# Nanobody mutations against a viral hydroxyacid dehydrogenase

The target was a viral hydroxyacid dehydrogenase, possibly a single domain of it.

Target sequence: MQFSVLKAKAVELDEFFLEMYVGGKRQFIQATVTPGKWEPQITDRHRTQLAEALGGKPHLVIYDRTNERIFAVQPRFVNSIQPLNSVF

Starting nanobody (numbered sequentially along the chain): QVQLQESGGGLVQAGGSLRVSCAASGRTIRNYDVAWFRQAPGKEREFLAAMDYEGKTEYGDSVRGRFTISRDYAKNSVDLQLDGLRPEDTAVYYCAATQIDLPLTREENYDYWGQGTQVTVSS

This is the structural model for those sequences.
Amino acid sequence: MQFSVLKAKAVELDEFFLEMYVGGKRQFIQATVTPGKWEPQITDRHRTQLAEALGGKPHLVIYDRTNERIFAVQPRFVNSIQPLNSVF
Amino acid sequence: QVQLQESGGGLVQAGGSLRVSCAASGRTIRNYDVAWFRQAPGKEREFLAAMDYEGKTEYGDSVRGRFTISRDYAKNSVDLQLDGLRPEDTAVYYCAATQIDLPLTREENYDYWGQGTQVTVSS
């Protein structure tokens, strides 16, 4: 998926399902770009650290609710992004 | 927020073994990357071992084959088994954890830290 498409859809939905293909393995996660008050907050330090680890590759920083982790999603691994009420 | 507390440090003879434990409270560590570091007086903090949230392990070169990291999900704890101990292993041992998907060996990538437990290895 192109980065501009992923980012625009993620901002529009705020909460979504991602279908990803990482290391030849299909994964489905529930995620948000805006963690709730009681969830881990995504800080500027986290964004900087993740960007450095990715060496400047395009990415979207999310809170992965399925795994309860802060994660940098690369667009090249995303097959689909859909609203939480979607059927897969 | 998770809180971490190390225990099990003490005095041990060279060649001996010791098990240090990191008890987590406040939240389950099931979805955390966890690690052990150590710091001897006057030295920088050194990476020893890590286990990512999926159970994959990584070890520092100085301890590979001697130290073993493990988790106990029922106790919500992370242990480091220390075998073949040497006087050079004398240090404060620190447990660390994070929910951020970052490289495991860098101390700055861990958000939560215990207060440390002293391990002293006599000749």

All structures and effects described here were computed, and none came from a binding measurement.

## 1. Asp101 to Gly

Mutating Asp101 to Gly in the nanobody's CDR3 was predicted to destabilize the complex greatly. In the parent, here the starting design, Asp101 formed a salt bridge with target Arg69, a backbone hydrogen bond with Ile70 and a contact with Phe71. The mutant could not be placed reliably, perhaps because glycine removed the charge and loosened the loop. The parent was kept.

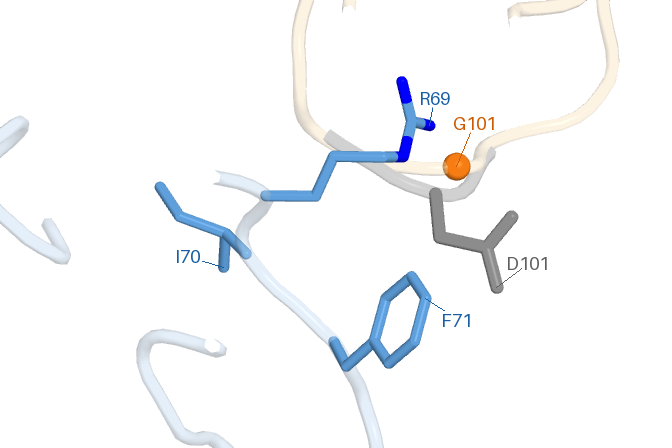
Asp101 to Gly beside target Arg69, Ile70 and Phe71, with the old side chain in gray, the new residue in orange and target residues in blue. Throughout, dashed lines are the polar contacts of just the one model drawn; the text counts only contacts that most of the models share.

## 2. Leu102 to Gln

The Leu102 to Gln mutant, also in CDR3, ranked far worse and was discarded. Leucine had rested against Gln49 and Leu50 of a target helix, whereas glutamine made no lasting contact. Neighboring residues gained some contacts, but binder Ile100 lost target Leu50, and Asp101 lost its backbone bond and its contact with Phe71. A polar amide probably suited this partly hydrophobic surface poorly.

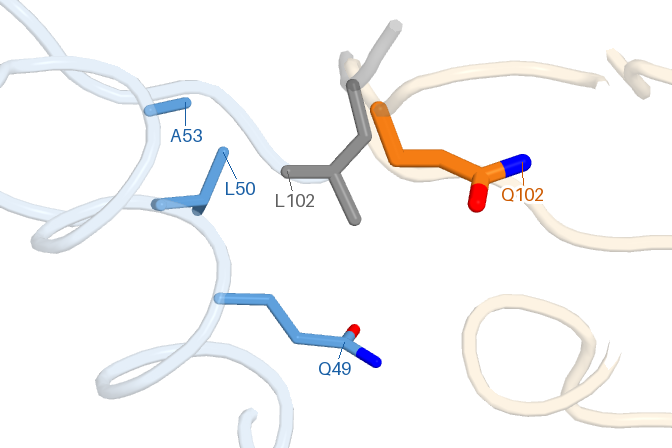
Leu102 to Gln, with target Gln49, Leu50 and Ala53.

## 3. Tyr32 to His and Asn109 to His

Together, Tyr32 to His in CDR1 and Asn109 to His in CDR3 were predicted to boost binding. Residue 32 only grazed target Arg69 before and after, while residue 109 went from brushing target Gln49 to lying against it. That fuller contact may have helped, although this pair could not separate the two effects. The mutant became the parent.

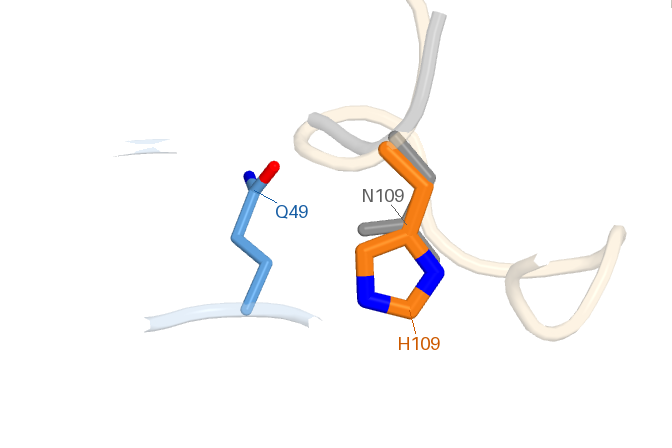
Asn109 to His, with target Gln49.

## 4. Asp101 to His

Replacing Asp101 with His was predicted to diminish binding. Histidine preserved the backbone bond to target Ile70 and the contact with Phe71 but lost the salt bridge to Arg69, suggesting that the negative charge itself mattered. Aspartate stayed.

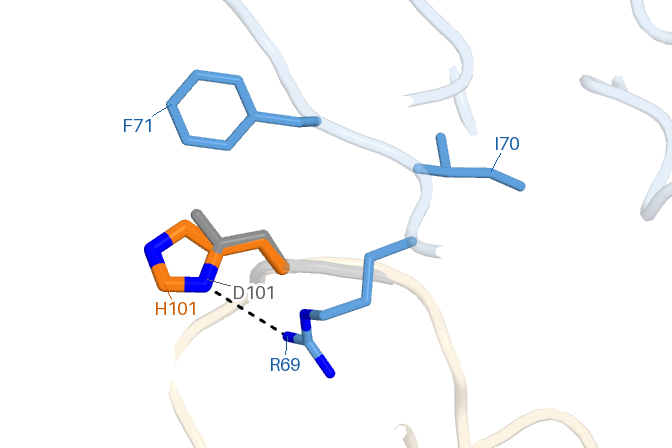
Asp101 to His, with target Arg69, Ile70 and Phe71.

## 5. Tyr53 to Glu

In CDR2, Tyr53 to Glu ranked worse and was dropped. Glutamate maintained contact with target Arg69 and added a salt bridge, so the contacts alone did not explain the loss. Arg69 already paired with binder Asp33 and Asp101, and a third acid may have offered less than an aromatic ring.

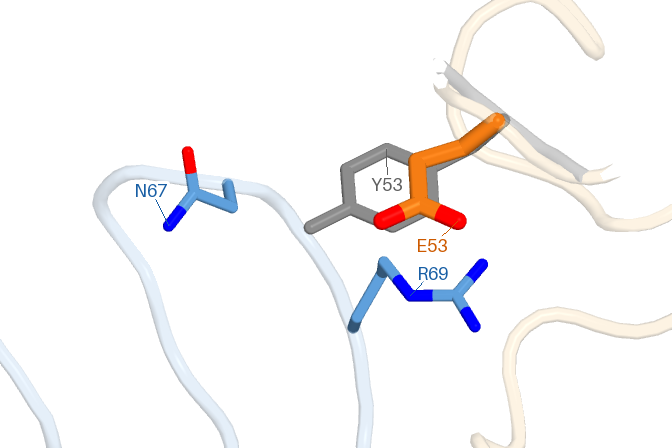
Tyr53 to Glu, with target Asn67 and Arg69.

## 6. Pro103 to Glu and His109 to Asn

Combining Pro103 to Glu with the reversion of His109 to Asn was predicted to destabilize the complex. Glu103 lost the contact that proline had made with target Ala53, and Asn109 again only skimmed Gln49. Either CDR3 mutation could have been responsible, and neither was kept.

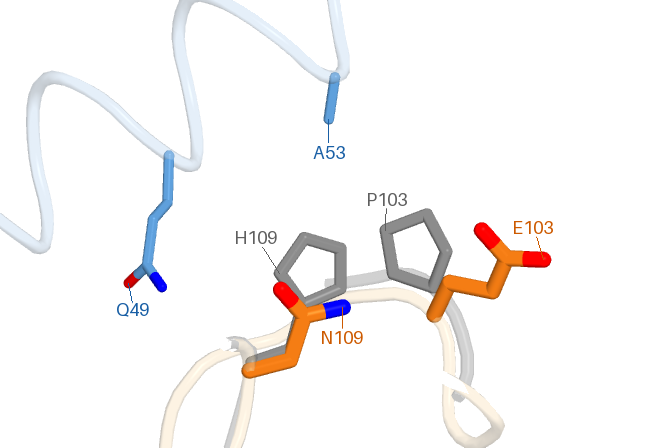
His109 to Asn and Pro103 to Glu, with target Gln49 and Ala53.

## 7. Asp33 to Thr and Leu102 to Phe

The mutant carrying Asp33 to Thr in CDR1 and Leu102 to Phe ranked far below the parent and was rejected. Its position on the target was uncertain. Threonine could not reproduce the salt bridge to target Arg69, and phenylalanine may have been too bulky for leucine's place against Gln49 and Leu50, but their shares of the loss were unknown.

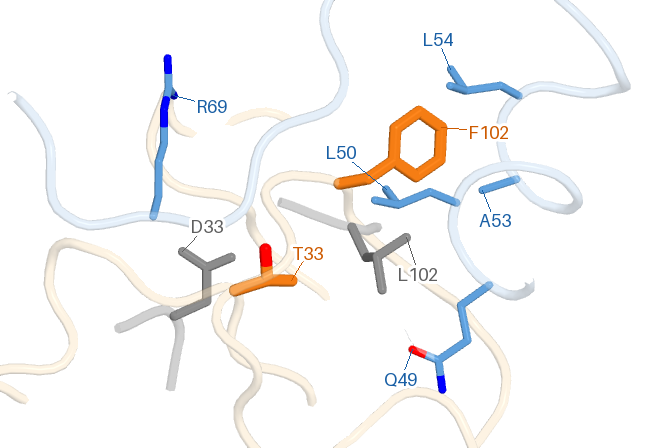
Leu102 to Phe and Asp33 to Thr, with target Gln49, Leu50, Ala53, Leu54 and Arg69.

## 8. Asp101 to Glu

Asp101 to Glu left predicted binding essentially unchanged. The longer acid retained the salt bridge to target Arg69 and the interactions with Ile70 and Phe71, although binder Pro103 lost touch with Ala53. Charge appeared to matter more than length here. The parent was retained.

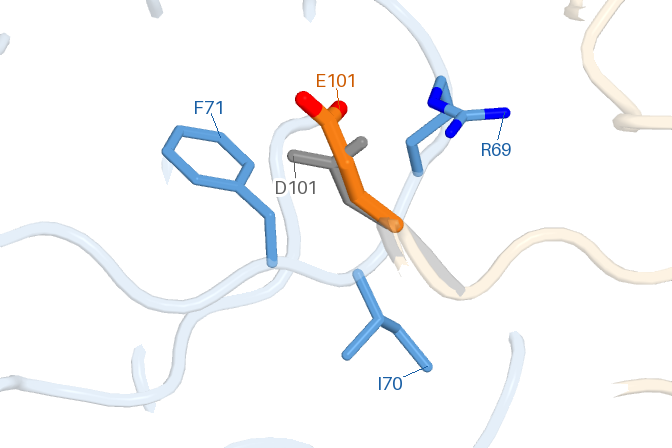
Asp101 to Glu, with target Arg69, Ile70 and Phe71.

## 9. Gln99 to Ile

The CDR3 mutation Gln99 to Ile was predicted to stabilize the complex. Glutamine had hydrogen-bonded to the backbone of target Glu68. Isoleucine gave up that bond and nestled against Pro40, Arg69 and Ile70, while keeping the backbone pairing with Ile70. The added nonpolar contact apparently outweighed both this loss and that of a hydrogen bond from binder Asn31 to Glu68. This mutant became the parent.

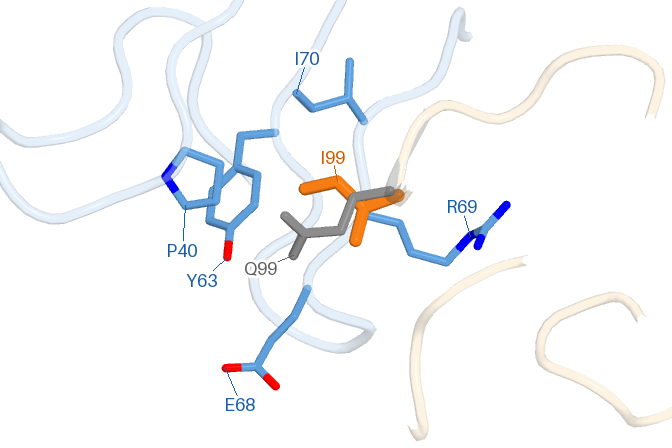
Gln99 to Ile, with target Pro40, Tyr63, Glu68, Arg69 and Ile70.

## 10. Leu102 to Met

With Leu102 mutated to Met, the design ranked worse. Methionine still met target Gln49 and Leu50 and also reached Ala53, while binder Asp111 gained contact with His46. However, binder Ile100 lost its contact with target Ile70. The longer, more flexible side chain may have shifted the loop, so hydrophobicity alone seemed insufficient. Leucine was kept.

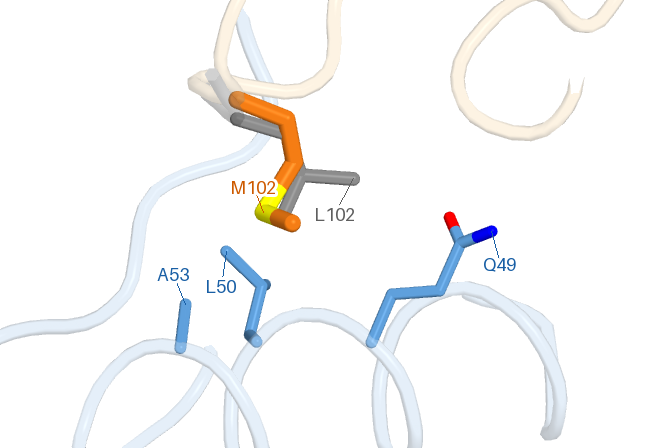
Leu102 to Met, with target Gln49, Leu50 and Ala53.

## 11. Asp101 to Glu

On the parent carrying Ile99, Asp101 to Glu again ranked about level. All of aspartate's interactions with target Arg69, Ile70 and Phe71 persisted, supporting the view that either acid served. The mutation was not adopted.

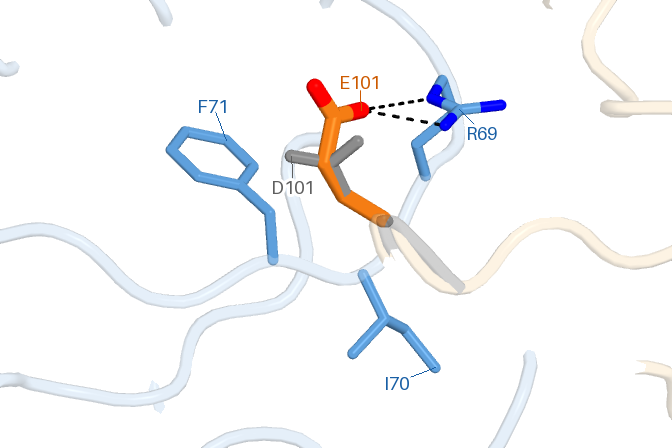
Asp101 to Glu, with target Arg69, Ile70 and Phe71.

## 12. Arg30 to Gln

Mutating Arg30 to Gln in CDR1 made little difference to predicted binding. Arginine had only brushed target Glu68, and glutamine made no consistent contact. Despite their opposite charges, Arg30 and Glu68 seemed to gain little from each other. The parent stood.

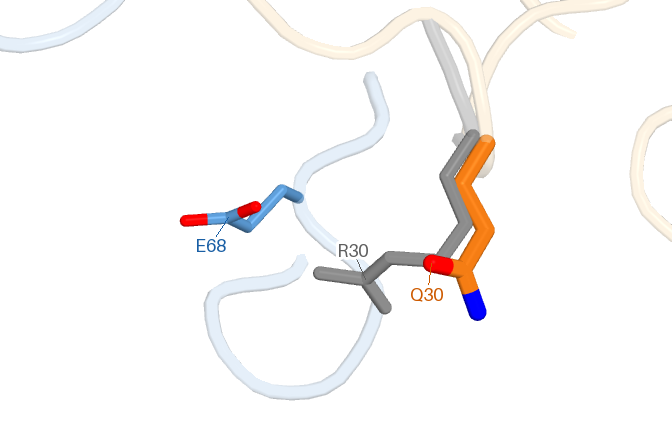
Arg30 to Gln, with target Glu68.

## 13. Ile99 to Pro and Ile100 to Ala

Ile99 to Pro, paired with Ile100 to Ala, was predicted to diminish binding. Pro99 kept the backbone bond to target Ile70 but lost the side-chain contacts with Pro40, Arg69 and Ile70. Ile100 had sat against target His46, Leu50 and Ile70, whereas alanine only grazed His46, Arg69 and Ile70.

Elsewhere, binder Asn31 moved its hydrogen bond from the backbone of Glu68 to that of Asn67, while binder Arg27 and Asp111 gained contacts with Pro40 and His46, respectively. These shifts apparently did not offset the combined loss of hydrophobic surface, and both isoleucines stayed.

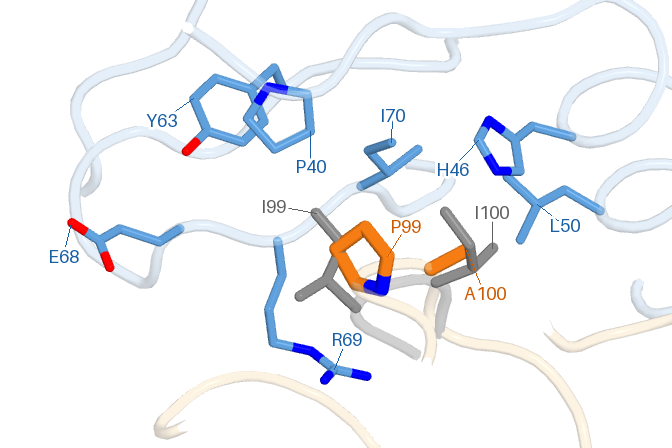
Ile99 to Pro and Ile100 to Ala, with target Pro40, His46, Leu50, Tyr63, Glu68, Arg69 and Ile70.

## 14. Asp101 to Pro

The Asp101 to Pro mutant ranked worse and was set aside. Proline touched target Leu50 but lost the interactions with Arg69, Ile70 and Phe71. It lacks both a charge and a backbone NH, which probably cost it the salt bridge and the strand pairing. New contacts from binder Arg27 to Pro40 and Asp111 to His46 did not compensate.

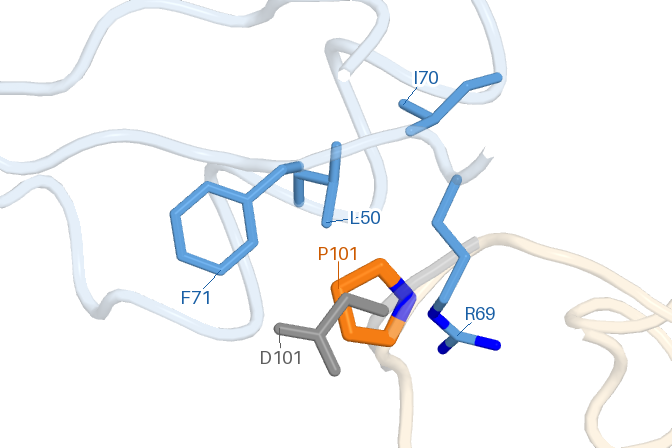
Asp101 to Pro, with target Leu50, Arg69, Ile70 and Phe71.

## 15. Asp101 to His

Retested alongside Ile99, Asp101 to His was predicted to destabilize the complex. This time histidine hydrogen-bonded to target Arg69, as well as retaining the interactions with Ile70 and Phe71. A neutral hydrogen bond seemed an inadequate substitute for the salt bridge, and the parent was kept.

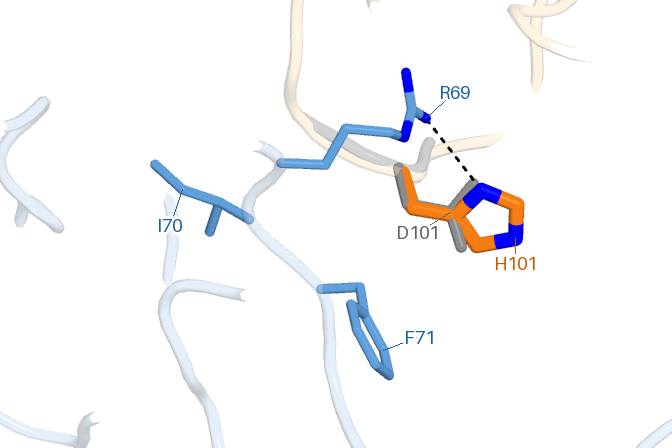
Asp101 to His, with target Arg69, Ile70 and Phe71.

## 16. Ile99 to Phe and Leu102 to Pro

Introducing Ile99 to Phe together with Leu102 to Pro was predicted to diminish binding sharply, and no dependable arrangement of the complex emerged. Phenylalanine may have crowded the space by target Pro40 and Ile70, while proline may have distorted the loop and removed leucine's contacts with Gln49 and Leu50. The effects could not be separated, and both mutations were discarded.

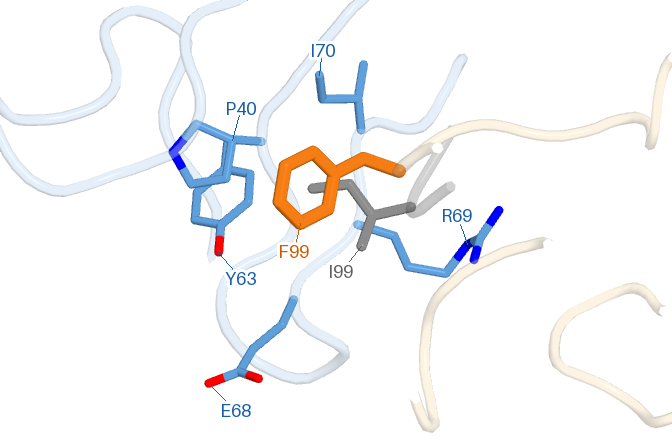
Ile99 to Phe, with target Pro40, Tyr63, Glu68, Arg69 and Ile70.

## 17. Asn31 to Asp

Asn31 to Asp, in CDR1, ranked far worse than the parent. Aspartate retained the backbone hydrogen bond to target Arg69 but lost asparagine's bond to the backbone of Glu68, and it placed a negative charge against that acidic residue. Repulsion and the missing hydrogen-bond donor probably explained so large an effect from so similar a shape. Asparagine was retained.

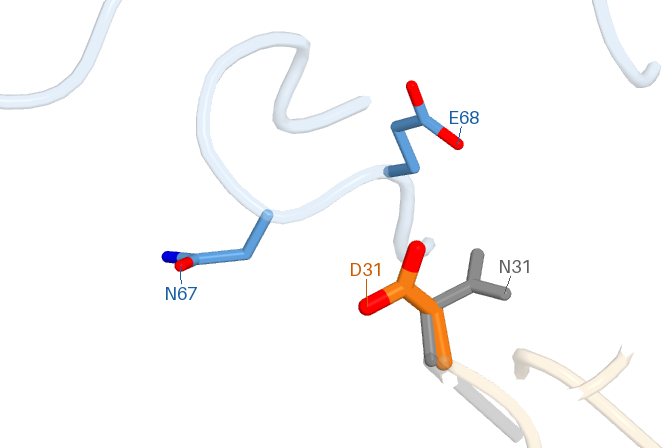
Asn31 to Asp, with target Asn67 and Glu68.

## 18. Ile100 to Val

Shortening Ile100 to Val was predicted to boost binding. Valine met the same target residues, His46, Leu50 and Ile70, so the contacts did not reveal why. The smaller branched side chain may have fitted more comfortably between helix and strand. The mutant became the parent.

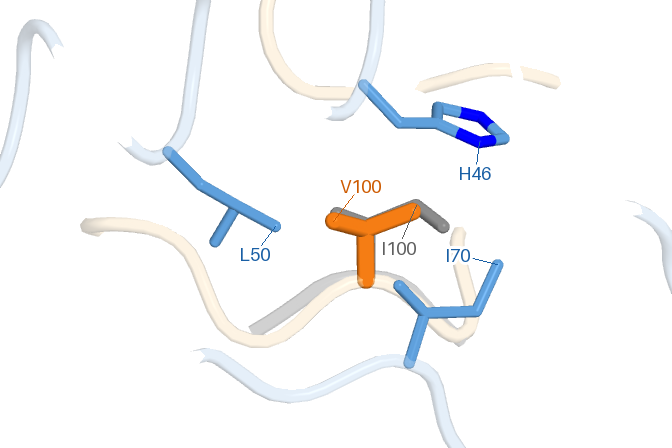
Ile100 to Val, with target His46, Leu50 and Ile70.

## 19. Arg27 to Glu

Arg27 to Glu, in CDR1, ranked about the same as the parent and was not carried forward. Arginine had only skimmed target Pro40, and glutamate made no persistent contact. Tolerance of a charge reversal suggested that this position was peripheral.

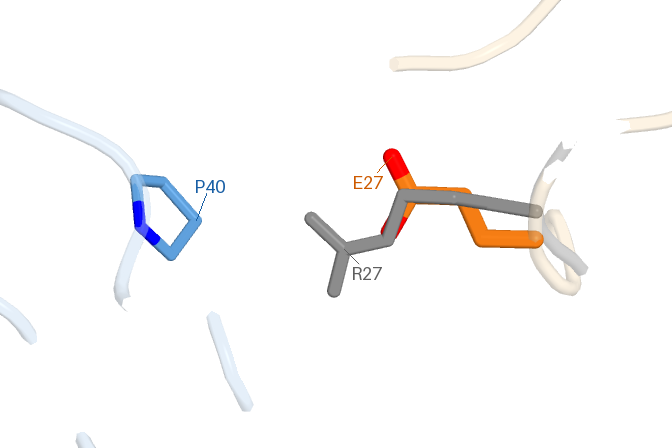
Arg27 to Glu, with target Pro40.

## The best design and the target's preferences

The best design was mutant 18, which carried Tyr32 to His, Gln99 to Ile, Ile100 to Val and Asn109 to His. It ranked far better than the start, and its interface was predicted with confidence.

Final nanobody: QVQLQESGGGLVQAGGSLRVSCAASGRTIRNHDVAWFRQAPGKEREFLAAMDYEGKTEYGDSVRGRFTISRDYAKNSVDLQLDGLRPEDTAVYYCAATIVDLPLTREEHYDYWGQGTQVTVSS

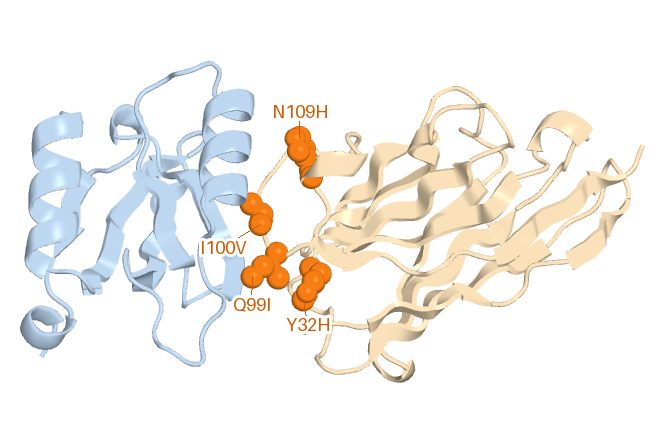
The final complex, with the target in pale blue, the nanobody in pale orange and side chains that differ from the start as orange spheres.

The predictions favored a CDR3 that paired through the backbone of residues 99 and 101 with target Ile70 and presented well-fitted aliphatic side chains. Isoleucine suited position 99 beside target Pro40, valine suited position 100 among His46, Leu50 and Ile70, and leucine suited position 102 against Gln49 and Leu50. Binder Pro103, Glu108 and Asp111 extended the interface along the helix, the last through a salt bridge to Arg45, although none was tested alone. The two histidines were favored as a pair.

Around target Arg69, the predictions favored an acid at position 101, either Asp or Glu, accompanied by binder Asp33 and the ring of Tyr53. Beside target Glu68 they favored the neutral hydrogen-bond donor Asn31, while positions 27 and 30 tolerated the mutations tried. They argued against an acid at 31 or 53, losing the charge at 101, replacing Leu102 with a polar or longer side chain, and stripping hydrophobic bulk from 99 and 100 together.